# Fitting a nanobody to the helical face of a VapC toxin

A threonine, small and able to hydrogen-bond, sits among the leucines and isoleucine of a mostly helical patch with arginines and a lysine at its edges. The patch belongs to a type II toxin-antitoxin system VapC family toxin from an unclassified Bifidobacterium. All structures and binding effects described here were computed with a model, not measured.

Target sequence: MIILDTNVVSETFKEDPDSHVAQWLKKQQPSSLRLCSITVAELLYGLRLMPEGRKKRDLSILITRTLLKYNGRTLSFDAASANNYAAIASQRKRAGHNVSIFDTQIAGIAAANHCSIATRNTKDFEDSGLDIINPWEYEG

Starting nanobody sequence: QVQLVETGGGLVQPGGSLRLSCTASGFPVRFNILTWYRQAPGKQRELVAVIYDDMDLTNYTDSVRGRFTISRDNTKNMVYLQMNSLKPEDTAVYYCNVVFINSWGQGTQVTVSS

Numbering runs sequentially along each chain, without an antibody scheme. In the starting model, that threonine, the target's Thr64, met the binder's Leu47, Val50 and Tyr52. The binder's CDR2 also reached target Arg48 and Lys56, while its CDR3 lay against target Val40, Leu67, Leu68 and Asn71. Each variant was made by mutating the incumbent, the best binder so far, and was compared with it.

## 1. Positions 55 and 100

Applied together, methionine 55 to isoleucine in CDR2 and phenylalanine 100 to tyrosine in CDR3 were predicted to benefit binding. Ile55 packed against target Arg48, which methionine had only grazed, while Tyr100 kept the ring's contacts with target Val40 and Leu67. The binder's Asp53 lost its salt bridge to that arginine. Closer packing may have compensated, but neither mutation could be credited alone. Both were carried forward.

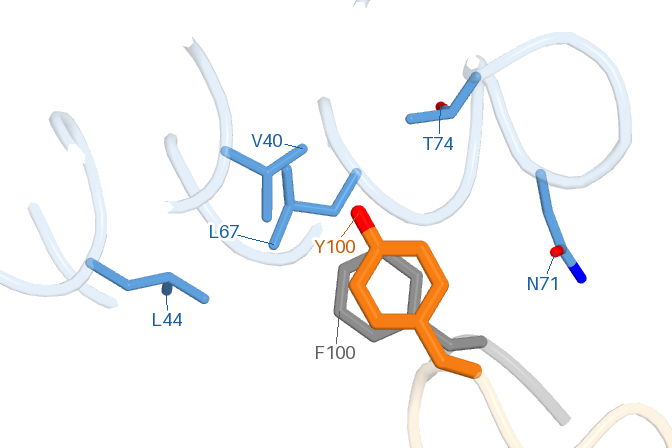
Phenylalanine 100 to tyrosine, with the old side chain gray, the new one orange, and target residues including Val40 and Leu67 blue. Dashes in these pictures mark polar contacts in a single prediction; the text counts only contacts that most of the models share.

## 2. Position 59

With asparagine 59 changed to aspartate in CDR2, the modelled complex appeared less stable than the incumbent. Asn59 had hydrogen-bonded to the backbone of target Arg57 and rested on target Ile61; aspartate merely brushed the latter. A carboxylate cannot donate a hydrogen bond as an amide can, which may have mattered in this pose.

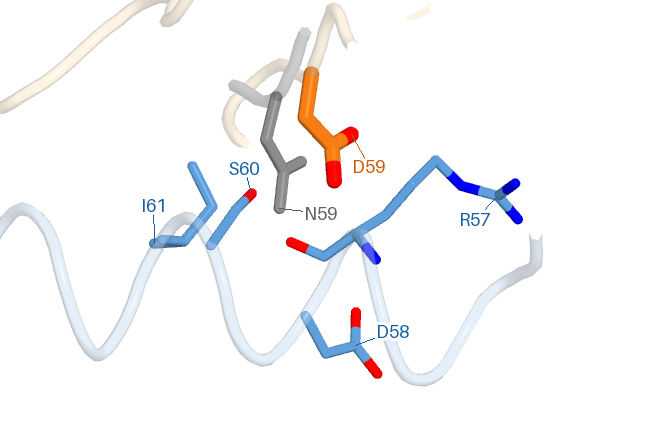
Asparagine 59 to aspartate, near target Arg57, Asp58 and Ile61.

## 3. Positions 54, 55 and 100

When aspartate 54 to serine, isoleucine 55 to valine and tyrosine 100 to isoleucine were applied, predicted binding fell sharply. The binder's Asp54 had formed a salt bridge with target Arg48, and neither Ser54 nor Val55 held on to the target, although binder Asp53 picked up the bridge. Ile100 lost target Val40 and Leu67. The smaller side chains probably left gaps at both ends of the interface.

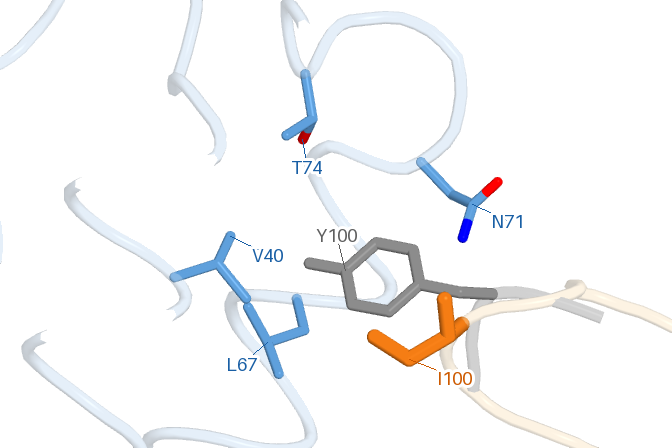
Tyrosine 100 to isoleucine, near target Val40, Leu67 and Asn71.

## 4. Positions 50, 99 and 100

Computationally, the binder carrying valine 50 to alanine, valine 99 to threonine and tyrosine 100 to glutamate bound far less favorably than the incumbent. The original residues had covered target Thr64, Leu67 and Val40. The variant could not be placed reliably, so its contacts were unknown. Removing nonpolar bulk while bringing a charge to a hydrophobic surface was a plausible cause.

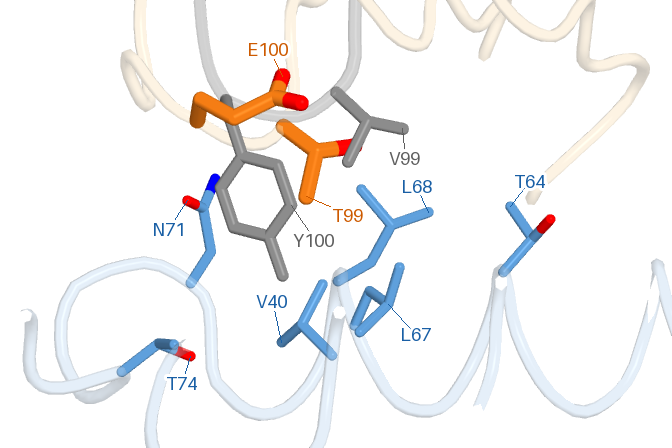
Valine 99 to threonine and tyrosine 100 to glutamate, near target Val40, Leu67 and Leu68.

## 5. Position 57

Leucine 57 to isoleucine, in CDR2, was predicted to be detrimental to binding. Leucine had lain against the target's Leu47, Lys56, Arg57 and Ser60, and isoleucine retained only Lys56. Isoleucine branches closer to the backbone, which seemed to limit its reach in these surroundings.

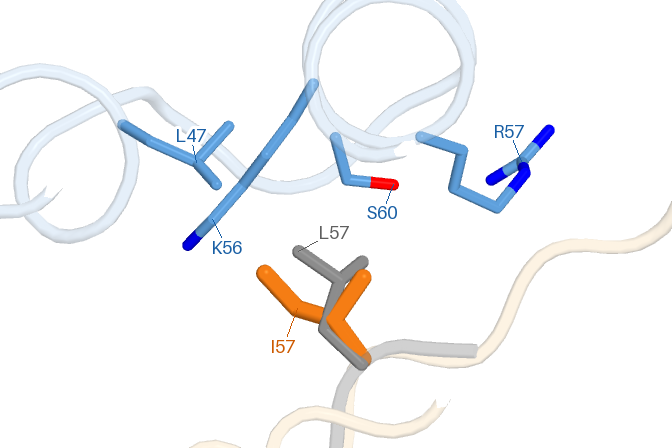
Leucine 57 to isoleucine, near target Leu47, Lys56, Arg57 and Ser60.

## 6. Position 100

With tyrosine 100 changed to tryptophan, the computed complex looked less stable than the incumbent. Both rings packed against target Val40 and Leu67, so the larger one found no new partner. The contacts did not explain the decline.

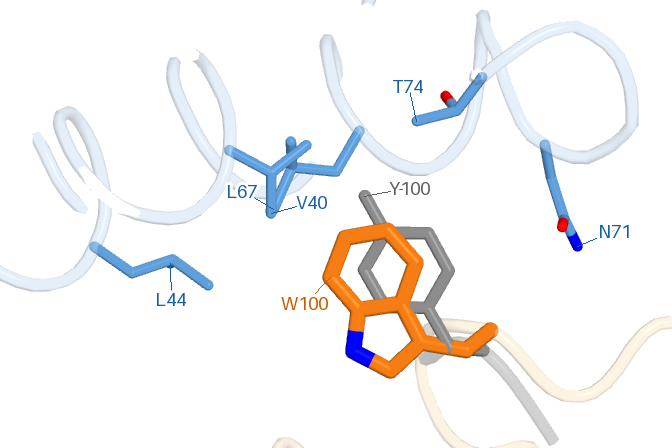
Tyrosine 100 to tryptophan, near target Val40, Leu44 and Leu67.

## 7. Positions 52, 59 and 102

When tyrosine 52 to arginine, asparagine 59 to isoleucine and asparagine 102 to arginine were applied, predicted binding went down. Arg52 hydrogen-bonded to target Ser60 and Thr64 but gave up tyrosine's packing on target Leu44 and Leu47. Ile59 exchanged target Arg57 and Ile61 for Thr64, and Arg102 lost the hydrogen bond to target Asn71. The binder shifted, suggesting that polar contacts could not replace the lost hydrophobic fit.

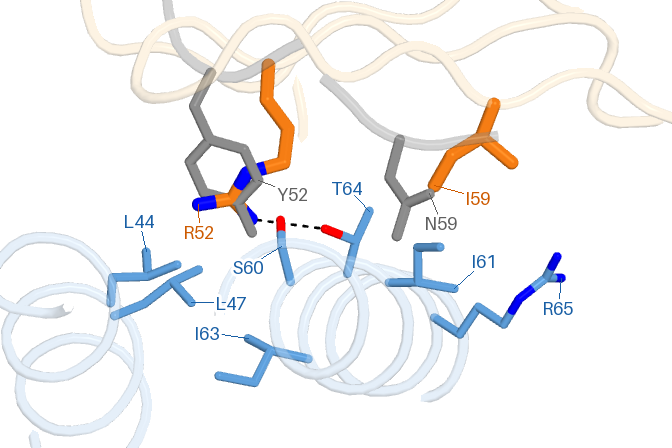
Tyrosine 52 to arginine and asparagine 59 to isoleucine, near target Leu44, Leu47, Ser60 and Thr64.

## 8. Position 101

In the model, the binder carrying isoleucine 101 to tyrosine bound less favorably than the incumbent. Neither side chain at this CDR3 position made lasting contact with the target, so the interface offered no explanation.

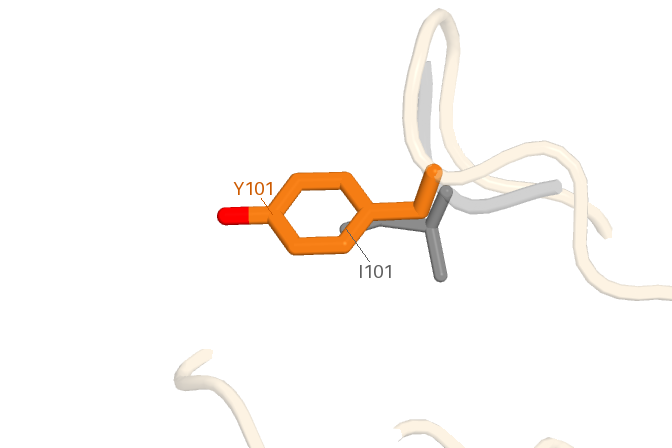
Isoleucine 101 to tyrosine, with no target residue close enough to be drawn.

## 9. Position 102

Asparagine 102 to aspartate, in CDR3, was predicted to weaken binding. The amide had hydrogen-bonded to target Asn71, whereas the carboxylate found no steady partner. Arginine had also lost this bond, so a neutral amide appeared to suit this edge better than either charge.

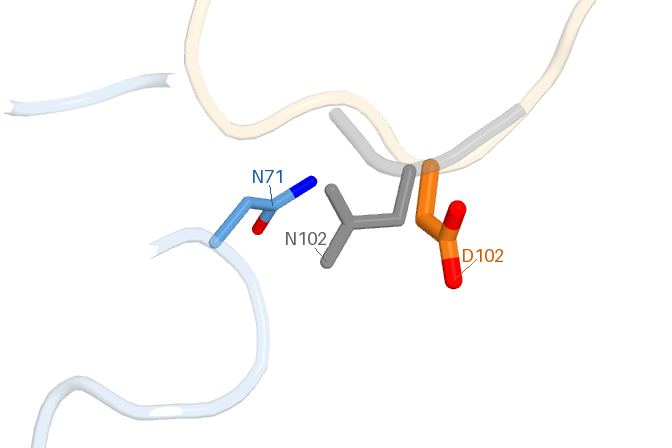
Asparagine 102 to aspartate, near target Asn71.

## 10. Positions 57 and 59

Carrying both leucine 57 to isoleucine and asparagine 59 to aspartate, the modelled complex appeared less stable than the incumbent. Ile57 kept target Lys56 and Ser60 but lost target Leu47 and Arg57. Asp59 stayed on target Ile61 without asparagine's backbone hydrogen bond. Each mutation had been unfavorable alone, and pairing them brought no rescue.

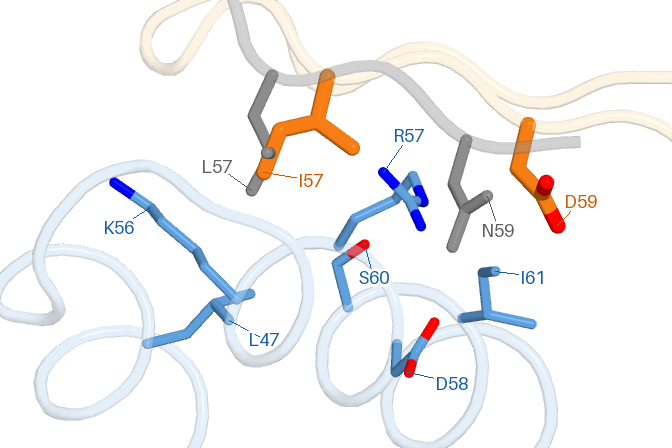
Leucine 57 to isoleucine and asparagine 59 to aspartate, near target Lys56, Arg57, Ser60 and Ile61.

## 11. Positions 52, 54 and 99

When tyrosine 52 to lysine, aspartate 54 to tyrosine and valine 99 to tryptophan were applied, predicted binding dropped steeply. Lys52, like arginine before it, hydrogen-bonded to target Ser60 and Thr64 while abandoning the nearby leucines. Tyr54 lost the salt bridge to target Arg48. Trp99 added target Val40 and Thr74 to valine's contact with Leu67, but the binder shifted and shed packing elsewhere. A more positive CDR2 was probably a poor match for this basic region.

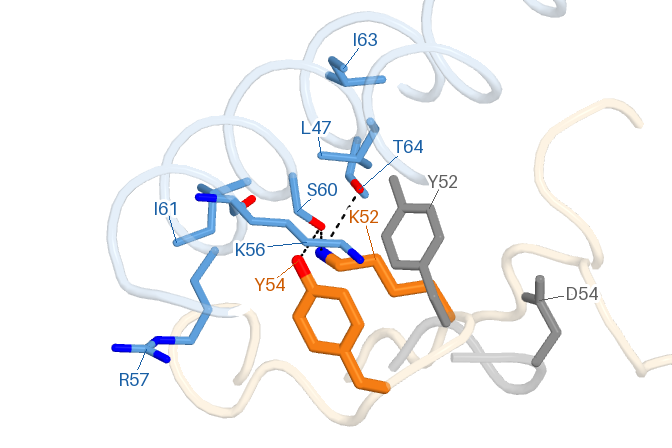
Tyrosine 52 to lysine and aspartate 54 to tyrosine, near target Leu47, Lys56, Ser60 and Thr64.

## 12. Position 50

Computationally, the binder carrying valine 50 to phenylalanine bound far more favorably than the incumbent. Valine at this CDR2 position had reached only target Thr64, while the ring spread across target Ser60, Ile61 and Thr64. These lie about a helical turn apart on one face, and a broad, flat side chain probably filled space that valine had left open. This variant became the incumbent.

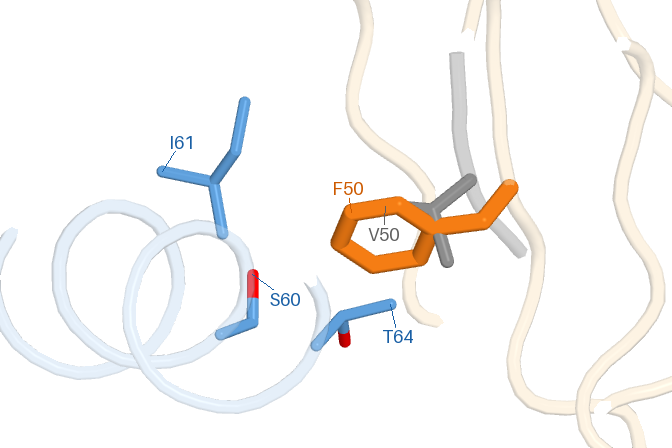
Valine 50 to phenylalanine, near target Ser60, Ile61 and Thr64.

## 13. Positions 52, 57 and 99

Applied together, tyrosine 52 to isoleucine, leucine 57 to isoleucine and valine 99 to leucine were predicted to benefit binding. Ile52 touched the target only lightly, giving up tyrosine's packing and its hydrogen bond to target Thr64. Ile57, however, extended from target Ser60 to Lys56 and Arg57, and Leu99 from target Leu68 to Leu67 and Asn71. The backbone of binder Phe31 also gained a hydrogen bond to target Arg48.

Isoleucine at 57 had been unfavorable earlier, so either its new neighbors suited it or the other mutations outweighed its cost. All three were carried forward.

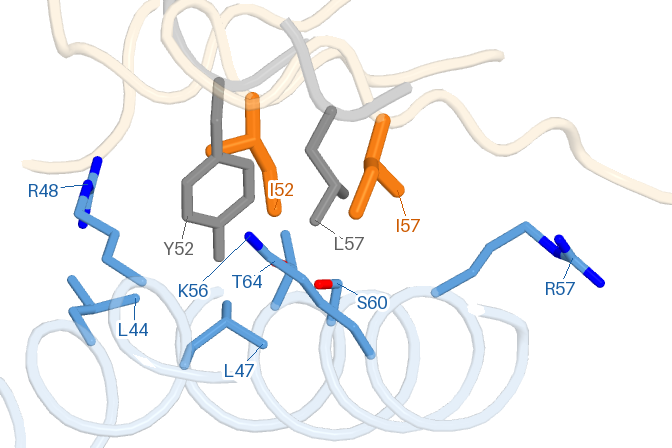
Tyrosine 52 to isoleucine and leucine 57 to isoleucine, near target Leu47, Arg48, Lys56, Arg57 and Ser60.

## 14. Position 50

With phenylalanine 50 changed back to valine, the computed complex appeared less stable than the incumbent. Valine kept target Thr64 but could not reach Ile61, supporting the idea that the ring helped by spanning the helix surface.

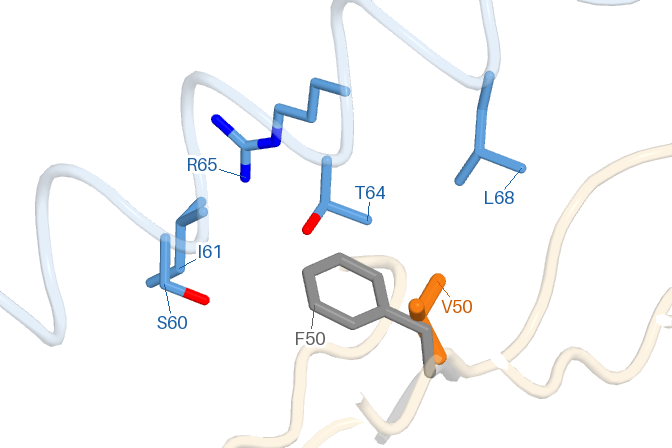
Phenylalanine 50 to valine, near target Ile61 and Thr64.

## 15. Positions 50 and 59

When phenylalanine 50 to valine and asparagine 59 to aspartate were applied together, predicted binding stayed about level. Val50 lay on target Thr64 and Leu68, without Ile61. Asp59 kept asparagine's packing on target Ile61 and added a salt bridge to target Arg65. Since valine alone had been unfavorable, aspartate apparently compensated through this bridge, which it had not formed in earlier variants. The incumbent was retained.

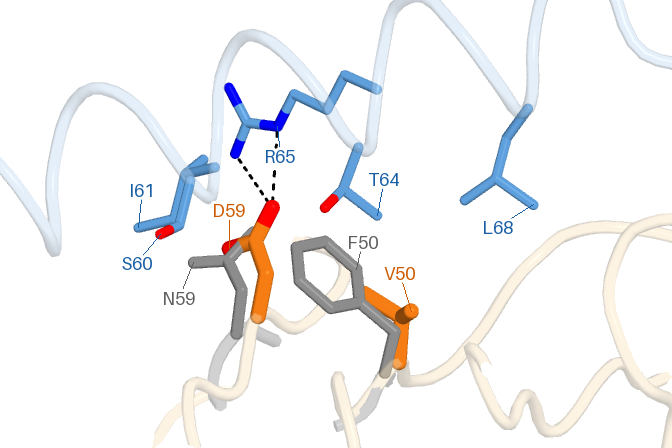
Phenylalanine 50 to valine and asparagine 59 to aspartate, near target Ile61, Thr64, Arg65 and Leu68.

## 16. Positions 35, 50 and 99

In the model, the binder carrying threonine 35 to glutamate, phenylalanine 50 to isoleucine and leucine 99 to valine bound far less favorably than the incumbent. No dependable arrangement of the complex emerged. Thr35, in CDR1, had grazed target Leu68, so glutamate may have put a charge against hydrophobic surface just as positions 50 and 99 lost bulk.

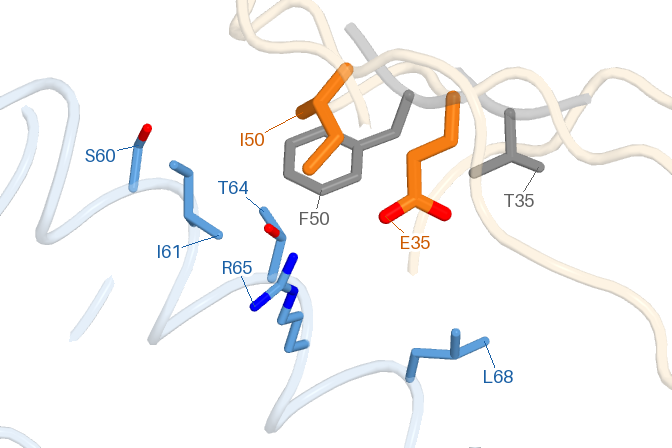
Phenylalanine 50 to isoleucine and threonine 35 to glutamate, near target Ile61, Thr64 and Leu68.

## 17. Position 55

Isoleucine 55 to leucine was predicted to be roughly neutral for binding. Isoleucine had packed against target Leu47 and Lys56, whereas leucine only skimmed target Arg48, Lys56 and Ser60. The position seemed to tolerate either shape despite the looser contact, and the incumbent stayed.

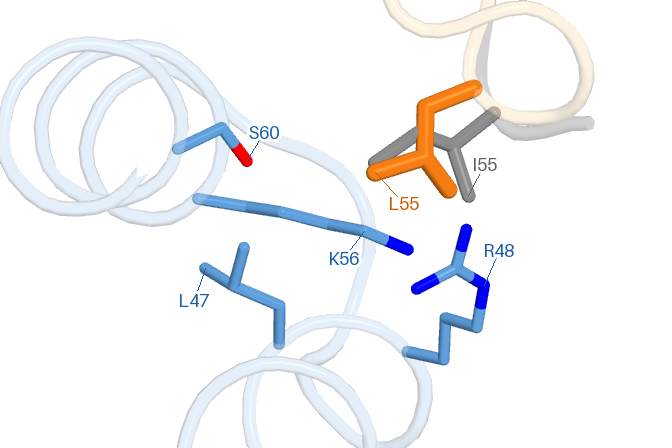
Isoleucine 55 to leucine, near target Leu47, Arg48, Lys56 and Ser60.

## 18. Positions 28 and 50

Carrying proline 28 to threonine and phenylalanine 50 to valine, the modelled complex appeared less stable than the incumbent. Position 28, in CDR1, had no steady target contact with either residue. Val50 again lost target Ile61, and since that mutation was unfavorable alone, it could account for the result.

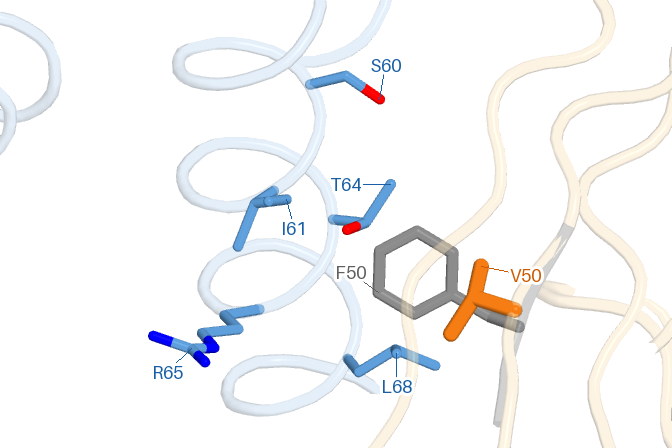
Phenylalanine 50 to valine, near target Ile61, Thr64 and Leu68.

## What this target wants from a binder

The best design was variant 13, which differed from the start at Phe50, Ile52, Ile55, Ile57, Leu99 and Tyr100. It was predicted to bind far better than the starting nanobody, with a confidently modelled interface.

Final sequence: QVQLVETGGGLVQPGGSLRLSCTASGFPVRFNILTWYRQAPGKQRELVAFIIDDIDITNYTDSVRGRFTISRDNTKNMVYLQMNSLKPEDTAVYYCNVLYINSWGQGTQVTVSS

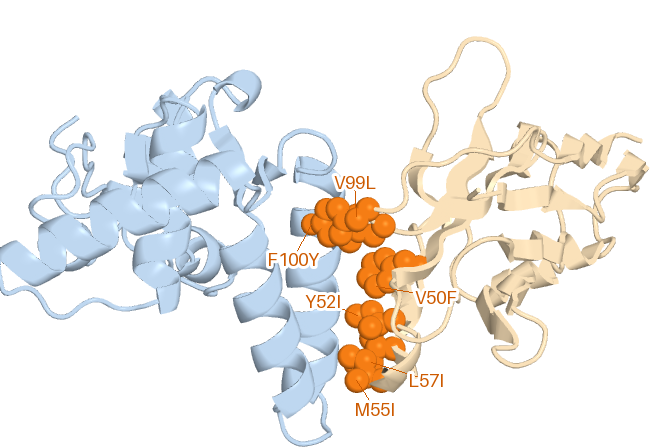
The final complex, with the target pale blue, the binder pale orange, and side chains that differ from the start as orange spheres.

The predictions favored broad nonpolar coverage of the target's helices. The clearest preference was for phenylalanine at binder position 50, across target Ile61 and Thr64. The best design also set Leu99 on target Leu67 and Leu68, and Tyr100 on target Val40 and Thr74. Aliphatic residues at binder positions 55 and 57 lay along target Leu47, Lys56 and Arg57, while Asp54 paired with target Arg48. Most of these choices were tested only in combination.

The predictions disfavored tryptophan at binder position 100 and aspartate at 102, along with combinations that shrank the hydrophobic contacts, put glutamate beside them, or placed a positive charge at 52. Aspartate at 59 appeared useful only when it reached target Arg65.